Researcher: The target is a DUF4160 domain-containing protein from Cyanobacteriota: MVKVAAFSVAGLTLSFRSRDHPPPHFHVHKLGWWEIRVFIDATVAENKLSYAYKFPKSLPRNFRGLTSDEERLLLIRVLEYREILLAEWMQKVCPSEDVQ

The starting nanobody, numbered sequentially along its chain, is: QVQLVESGGGLVQPGGRLRLSCAASGFTSPPPAMQWYRQSPGTERELVAAIYTEIGKTDYGDSVKGRFTISRDNAKTTVYLEMNSLKPEDTATYYCSAIKSLRRYWGRGTQVTVSS

Modeller: Every structure and outcome here is a computed prediction, not a laboratory measurement.

Researcher: The first candidate changes the binder by S29→R + K100→Y + L102→F + Y105→W. In CDR3, L102 rests against target P24, L86 and M90, and K100 grazes target E83. The other two make no lasting contact. What happens?

Modeller: It is much less likely to bind, by the model, which cannot place it reliably on the target. With four simultaneous substitutions, the cause stays open.

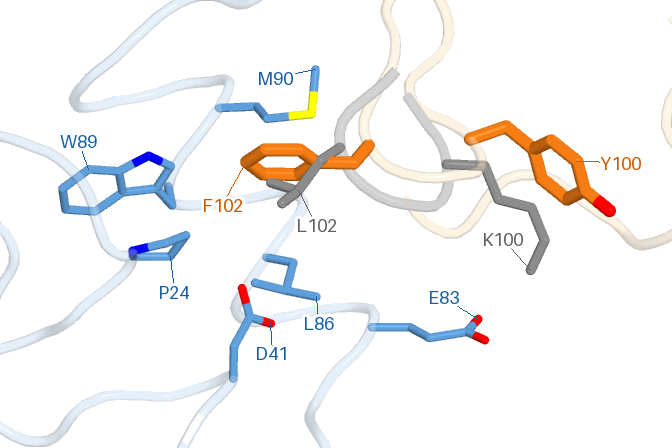
L102→F and K100→Y near target P24, E83, L86 and M90, with old side chains gray, new ones orange and target residues blue. Only one of the repeated predictions is pictured each time, with dashes for its possible hydrogen bonds; only those that persist from model to model count as bonds in the text.

Researcher: What about Q35→H + L102→W + R104→Y + Y105→D? Binder Q35 in CDR1 and R104 in CDR3 both hydrogen-bond to target Q91.

Modeller: Predicted affinity is far lower, and no dependable pose emerges. Replacing both partners of target Q91 may be costly, as may putting a bulky tryptophan where leucine fits.

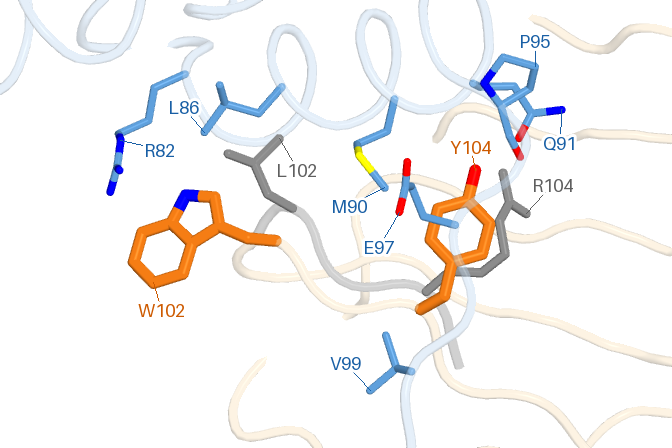
L102→W and R104→Y, overlaid on the earlier pose, near target L86, M90 and Q91.

Researcher: And A33→L alone? This CDR1 alanine only brushes target A87.

Modeller: It is predicted to bind more tightly and becomes the best design so far. L33 packs against target Q91. Binder Y52 trades target K92 for A5, while binder Q35 and I55 lose their packing on Q91 and A5, respectively. The longer side chain probably fills space that alanine leaves empty.

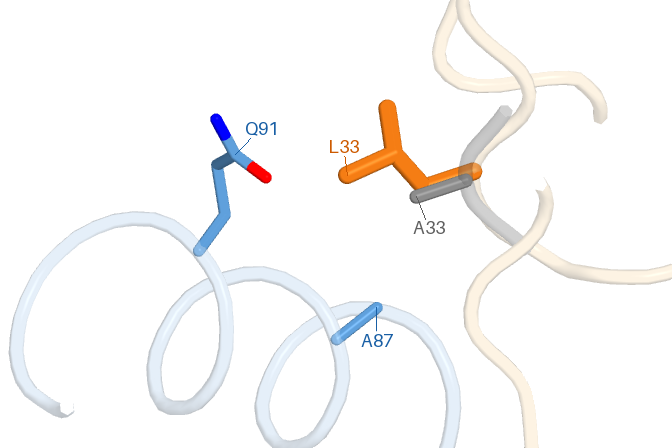
A33→L beside target A87 and Q91.

Researcher: With L33 in place, what does S101→D do? This CDR3 serine lightly touches target E83.

Modeller: Predicted affinity is essentially unchanged, so the substitution is not kept. The aspartate sits near the negative charge of target E83, apparently at little net cost.

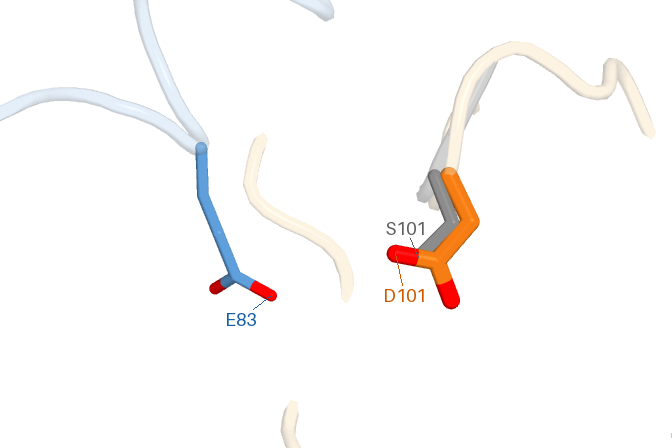
S101→D beside target E83.

Researcher: Suppose it comes paired, as T53→P + S101→D. Binder T53, in CDR2, has no consistent contact with the target.

Modeller: The modelled interaction gets stronger, and both substitutions carry forward. D101 still lies near target E83, and P53 makes no stable contact, so contacts don't explain the gain. Since S101→D alone is neutral, the proline seems to matter, perhaps by stiffening CDR2.

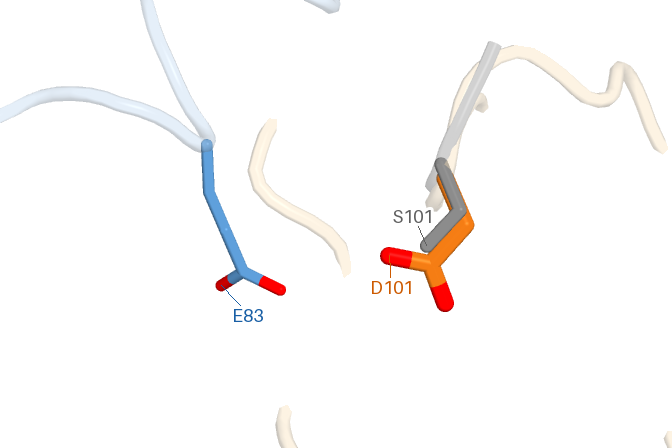
S101→D and the target's E83.

Researcher: Next is P32→L. This CDR1 proline nestles against target E83, I84 and A87.

Modeller: The model finds binding much less likely and settles on no clear pose. Proline's compact ring and constrained backbone probably suit this close approach to the target helix.

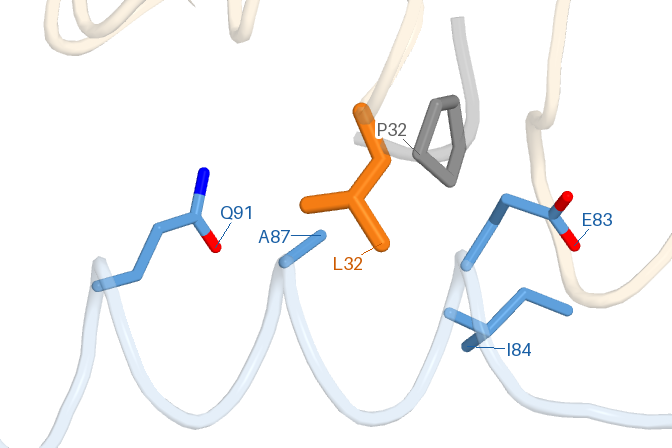
P32→L near target E83, I84 and A87.

Researcher: How about K57→Y + I99→F? K57 in CDR2 packs against target A5 and hydrogen-bonds to its backbone. I99 in CDR3 lies on target A87, M90 and Q91.

Modeller: Predicted affinity drops sharply, with no reliable placement of the binder. Phenylalanine may be too large against the helix, though losing the lysine's hydrogen bond could also contribute.

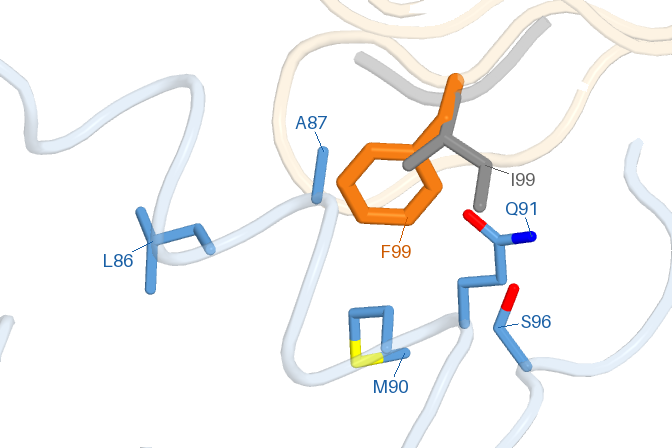
I99→F among target A87, M90 and Q91.

Researcher: And I99→Y by itself, at that same patch?

Modeller: It is far less likely to bind, by the model, and its pose is uncertain. Here a single substitution is enough, which suggests that binder position 99 lacks room for an aromatic ring.

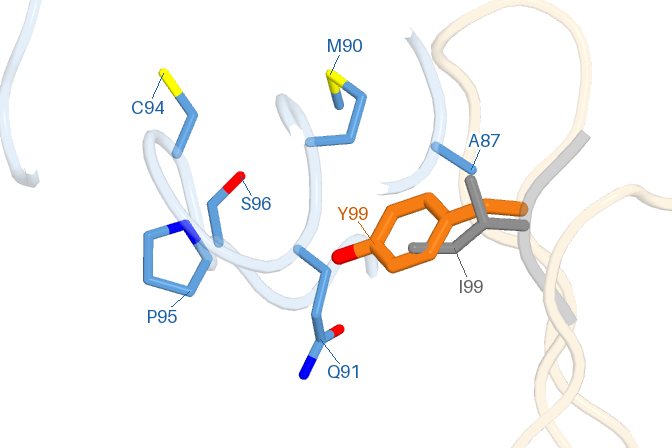
I99→Y near target A87, M90, Q91 and C94.

Researcher: Consider Y52→F + I55→M + L102→Y + R103→K. In CDR2, Y52 contacts target A5, I84 and E88, and I55 contacts I84. Binder L102 sits on target L86 and M90, and binder R103 skims M90.

Modeller: The modelled interaction gets much weaker, leaving no trustworthy pose. These fairly mild exchanges alter three packing residues at once, and their effects cannot be separated.

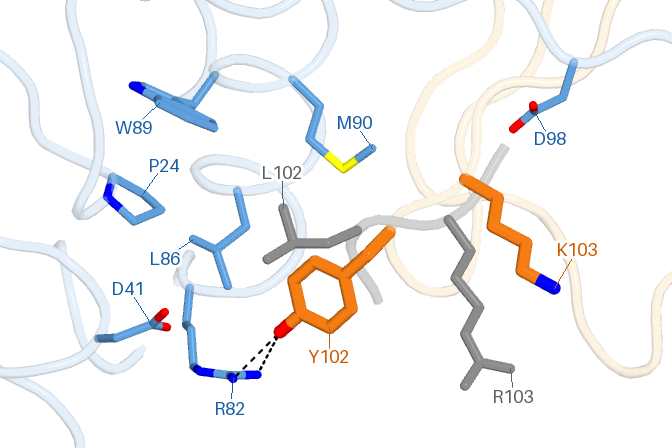
L102→Y and R103→K near target P24, L86 and M90.

Researcher: What of P32→T + Y52→F + K57→S + K100→R? The first three binder residues pack on the target's helix or A5, and K100 now forms a salt bridge with target E83.

Modeller: Binding is predicted to be much less likely, and no convincing arrangement appears. Losing P32 is a plausible cause, given the leucine result there, but the others may share the responsibility.

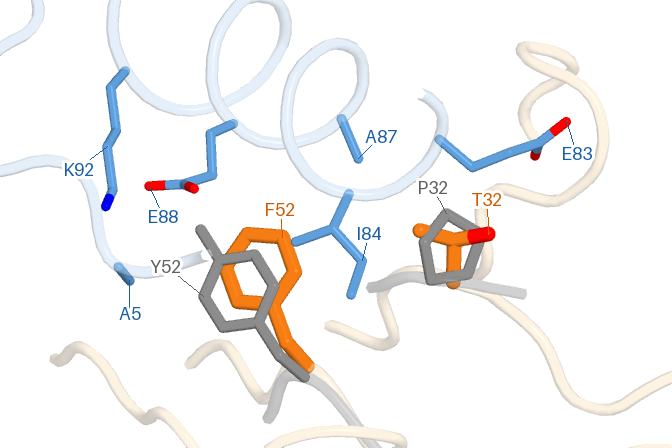
Y52→F and P32→T near target A5, E83, I84 and E88.

Researcher: Then K100→R + R104→L? That changes the binder's salt bridge partner for target E83 and a hydrogen bond partner for Q91.

Modeller: It is predicted to bind much more weakly. R100 keeps the salt bridge, while L104 packs against target S96 and cannot supply arginine's hydrogen bond. Target Q91 also loses a bond from binder Y37 but gains one from Y52, and binder L33 picks up target A87. Losing the long polar side chain at 104 seems the likelier cause, though it isn't isolated.

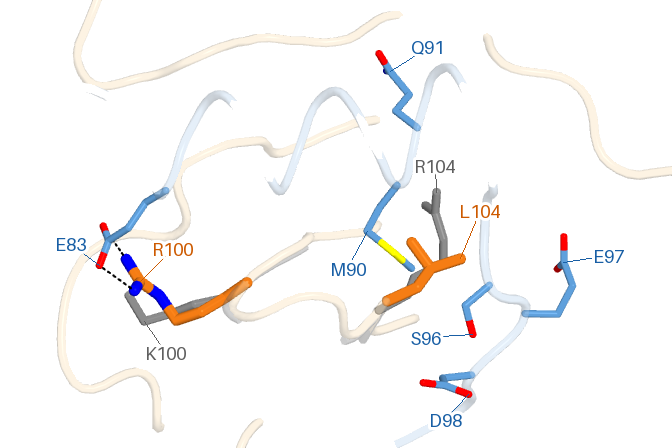
R104→L and K100→R near target E83, Q91 and S96.

Researcher: Next comes Q35→N + K57→I + I99→V + D101→E. Binder Q35 bonds to target Q91, K57 holds target A5, I99 covers target A87, M90 and Q91, and D101 neighbours target E83.

Modeller: Predicted affinity is higher, making this the best design so far. N35 keeps the bond to Q91, I57 packs on A5 without the backbone bond, and binder V99 rests on A87 and M90. E101, still near E83, reaches a salt bridge with target R82. Binder L33 gains A87, while Y37 loses its Q91 bond and Y52 leaves A5. Glutamate's extra reach and smaller side chains against the helix may both help, but this candidate cannot apportion the credit.

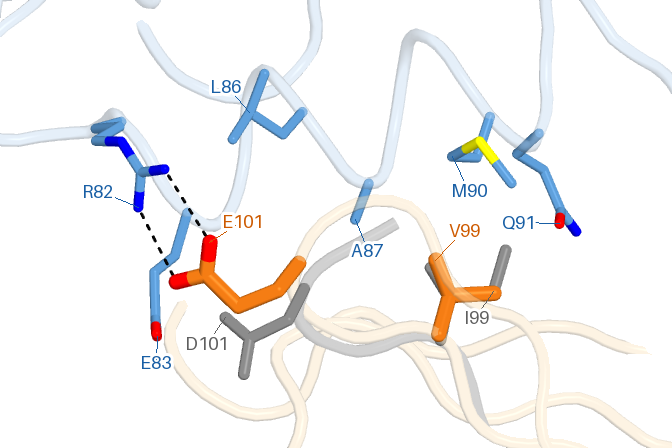
I99→V and D101→E near target R82, E83, A87 and M90.

Researcher: Building on those four, what does P30→D + N35→Q give? In CDR1, P30 just grazes target E83, and N35 bonds to target Q91.

Modeller: It is much less likely to bind, by the model, with no well-defined pose. Aspartate might repel E83 or loosen the loop, and the longer glutamine might fit less well.

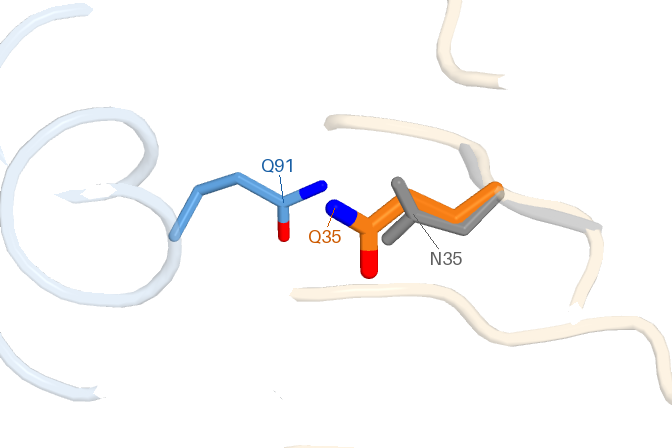
N35→Q, overlaid on the earlier pose, beside target Q91.

Researcher: And K100→H + L102→F? The lysine pairs with target E83, and the leucine lies against target P24, L86 and M90.

Modeller: The modelled interaction gets weaker. F102 keeps those contacts and adds target W89, but H100 has no steady partner, and binder E101 loses its bridge to target R82. The added packing probably fails to repay the lost charge pairs.

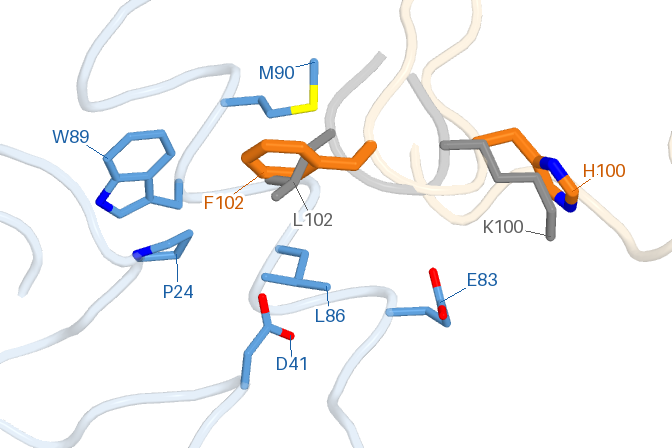
L102→F and K100→H near target E83, L86, W89 and M90.

Researcher: What about the reversal V99→I alone? The binder's valine touches target A87 and M90.

Modeller: It is predicted to bind more weakly. Isoleucine touches the same residues, so the contacts offer no explanation. Together with the aromatic results, this suggests a tight space where even one extra carbon is a cost.

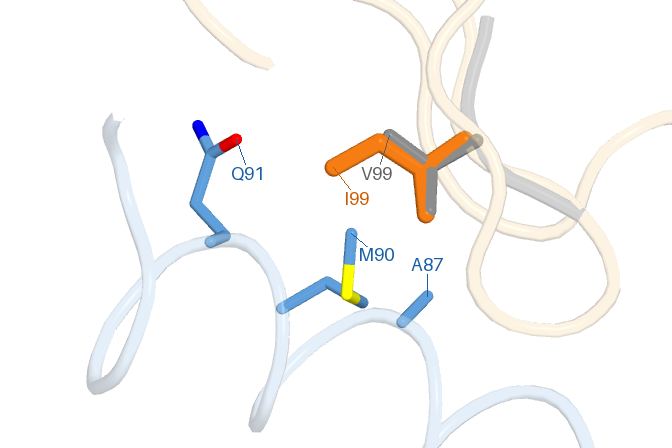
V99→I beside target A87, M90 and Q91.

Researcher: Take L102→K + R104→I. Binder L102 covers target P24, L86 and M90, and R104 now packs on M90 and bonds to its backbone.

Modeller: Binding is far less likely, by the model, and the pose is unresolved. A charge on that hydrophobic patch and a lost hydrogen bond could both hurt.

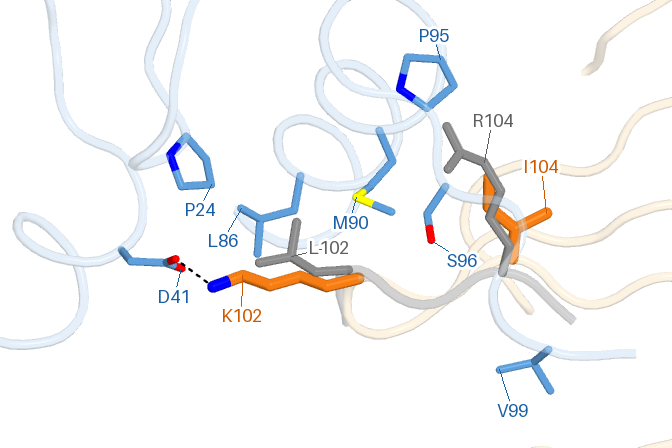
R104→I and L102→K near target P24, L86 and M90.

Researcher: How does N35→Q + E54→A fare? Binder N35 bonds to target Q91, while E54 in CDR2 brushes target I84.

Modeller: Predicted affinity is lower. Q35 makes only glancing contact with Q91, A54 still brushes I84, and binder R104 gains packing on target D98. The lost hydrogen bond to Q91 is a plausible cause. Glutamine makes that bond in earlier designs, so any advantage of asparagine probably depends on its neighbours. E54→A may also contribute.

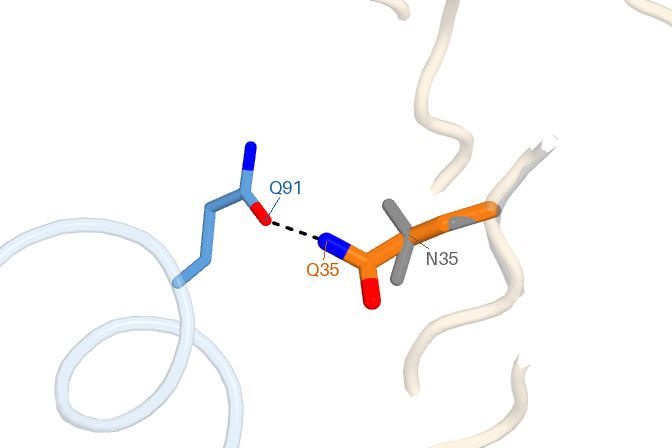
N35→Q beside target Q91.

Researcher: What about E101→Y + R103→Q? Binder E101 bridges to target R82 close to E83, and R103 skims target M90.

Modeller: The modelled interaction gets weaker. Y101 finds no stable contact, while Q103 still skims M90, so the missing salt bridge to R82 is the likelier reason.

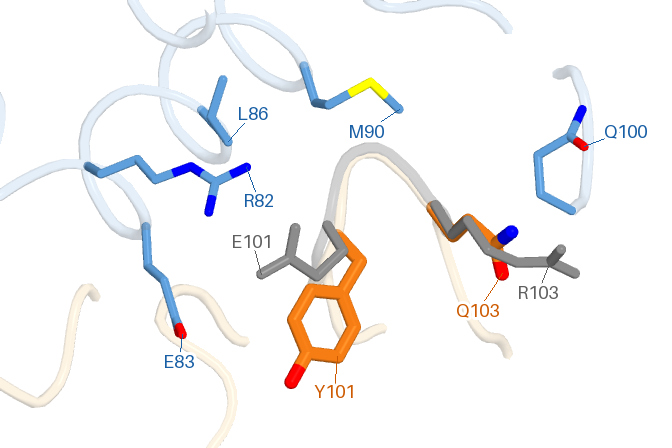
E101→Y and R103→Q near target R82, E83 and M90.

Researcher: What happens with P32→H + Y52→I + R103→L + R104→N? Binder P32 sits on target E83, I84 and A87, and Y52 on I84 and E88. Both arginines meet target M90, R103 only lightly.

Modeller: Predicted affinity is far lower, with no credible pose. That agrees with the other candidates replacing P32 or R104, although no single cause is isolated.

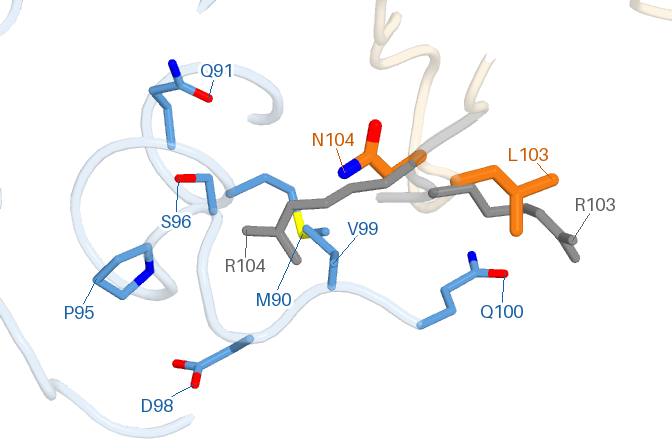
R104→N and R103→L, overlaid on the earlier pose, near target M90, Q91 and D98.

Researcher: Which design is best overall?

Modeller: The one carrying A33→L + Q35→N + T53→P + K57→I + I99→V + S101→E, predicted to bind far more tightly than the start: QVQLVESGGGLVQPGGRLRLSCAASGFTSPPPLMNWYRQSPGTERELVAAIYPEIGITDYGDSVKGRFTISRDNAKTTVYLEMNSLKPEDTATYYCSAVKELRRYWGRGTQVTVSS

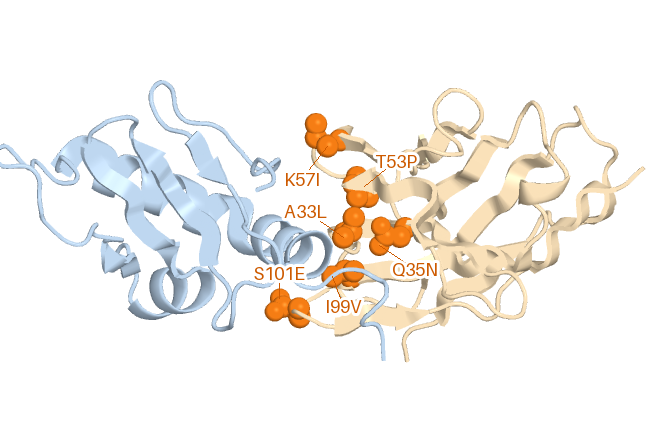
The final complex, with the target pale blue, the binder pale orange and side chains that differ from the start as orange spheres.

Researcher: What does this target want from a binder?

Modeller: The predictions favor snug hydrophobic packing along the target helix from R82 to Q91. On the binder, that means proline at 32, leucine at 33 and 102, and a small valine at 99, with Y52, I55 and I57 covering target A5, I84 and E88. Proline at 53 may support that loop.

They also favor matched polar partners: binder K100 for target E83, E101 for R82, N35 for Q91, and R104 for the M90 backbone. They disfavor replacing P32 or enlarging position 99 and, judging from combined substitutions, breaking the salt bridges or giving up L102 or R104.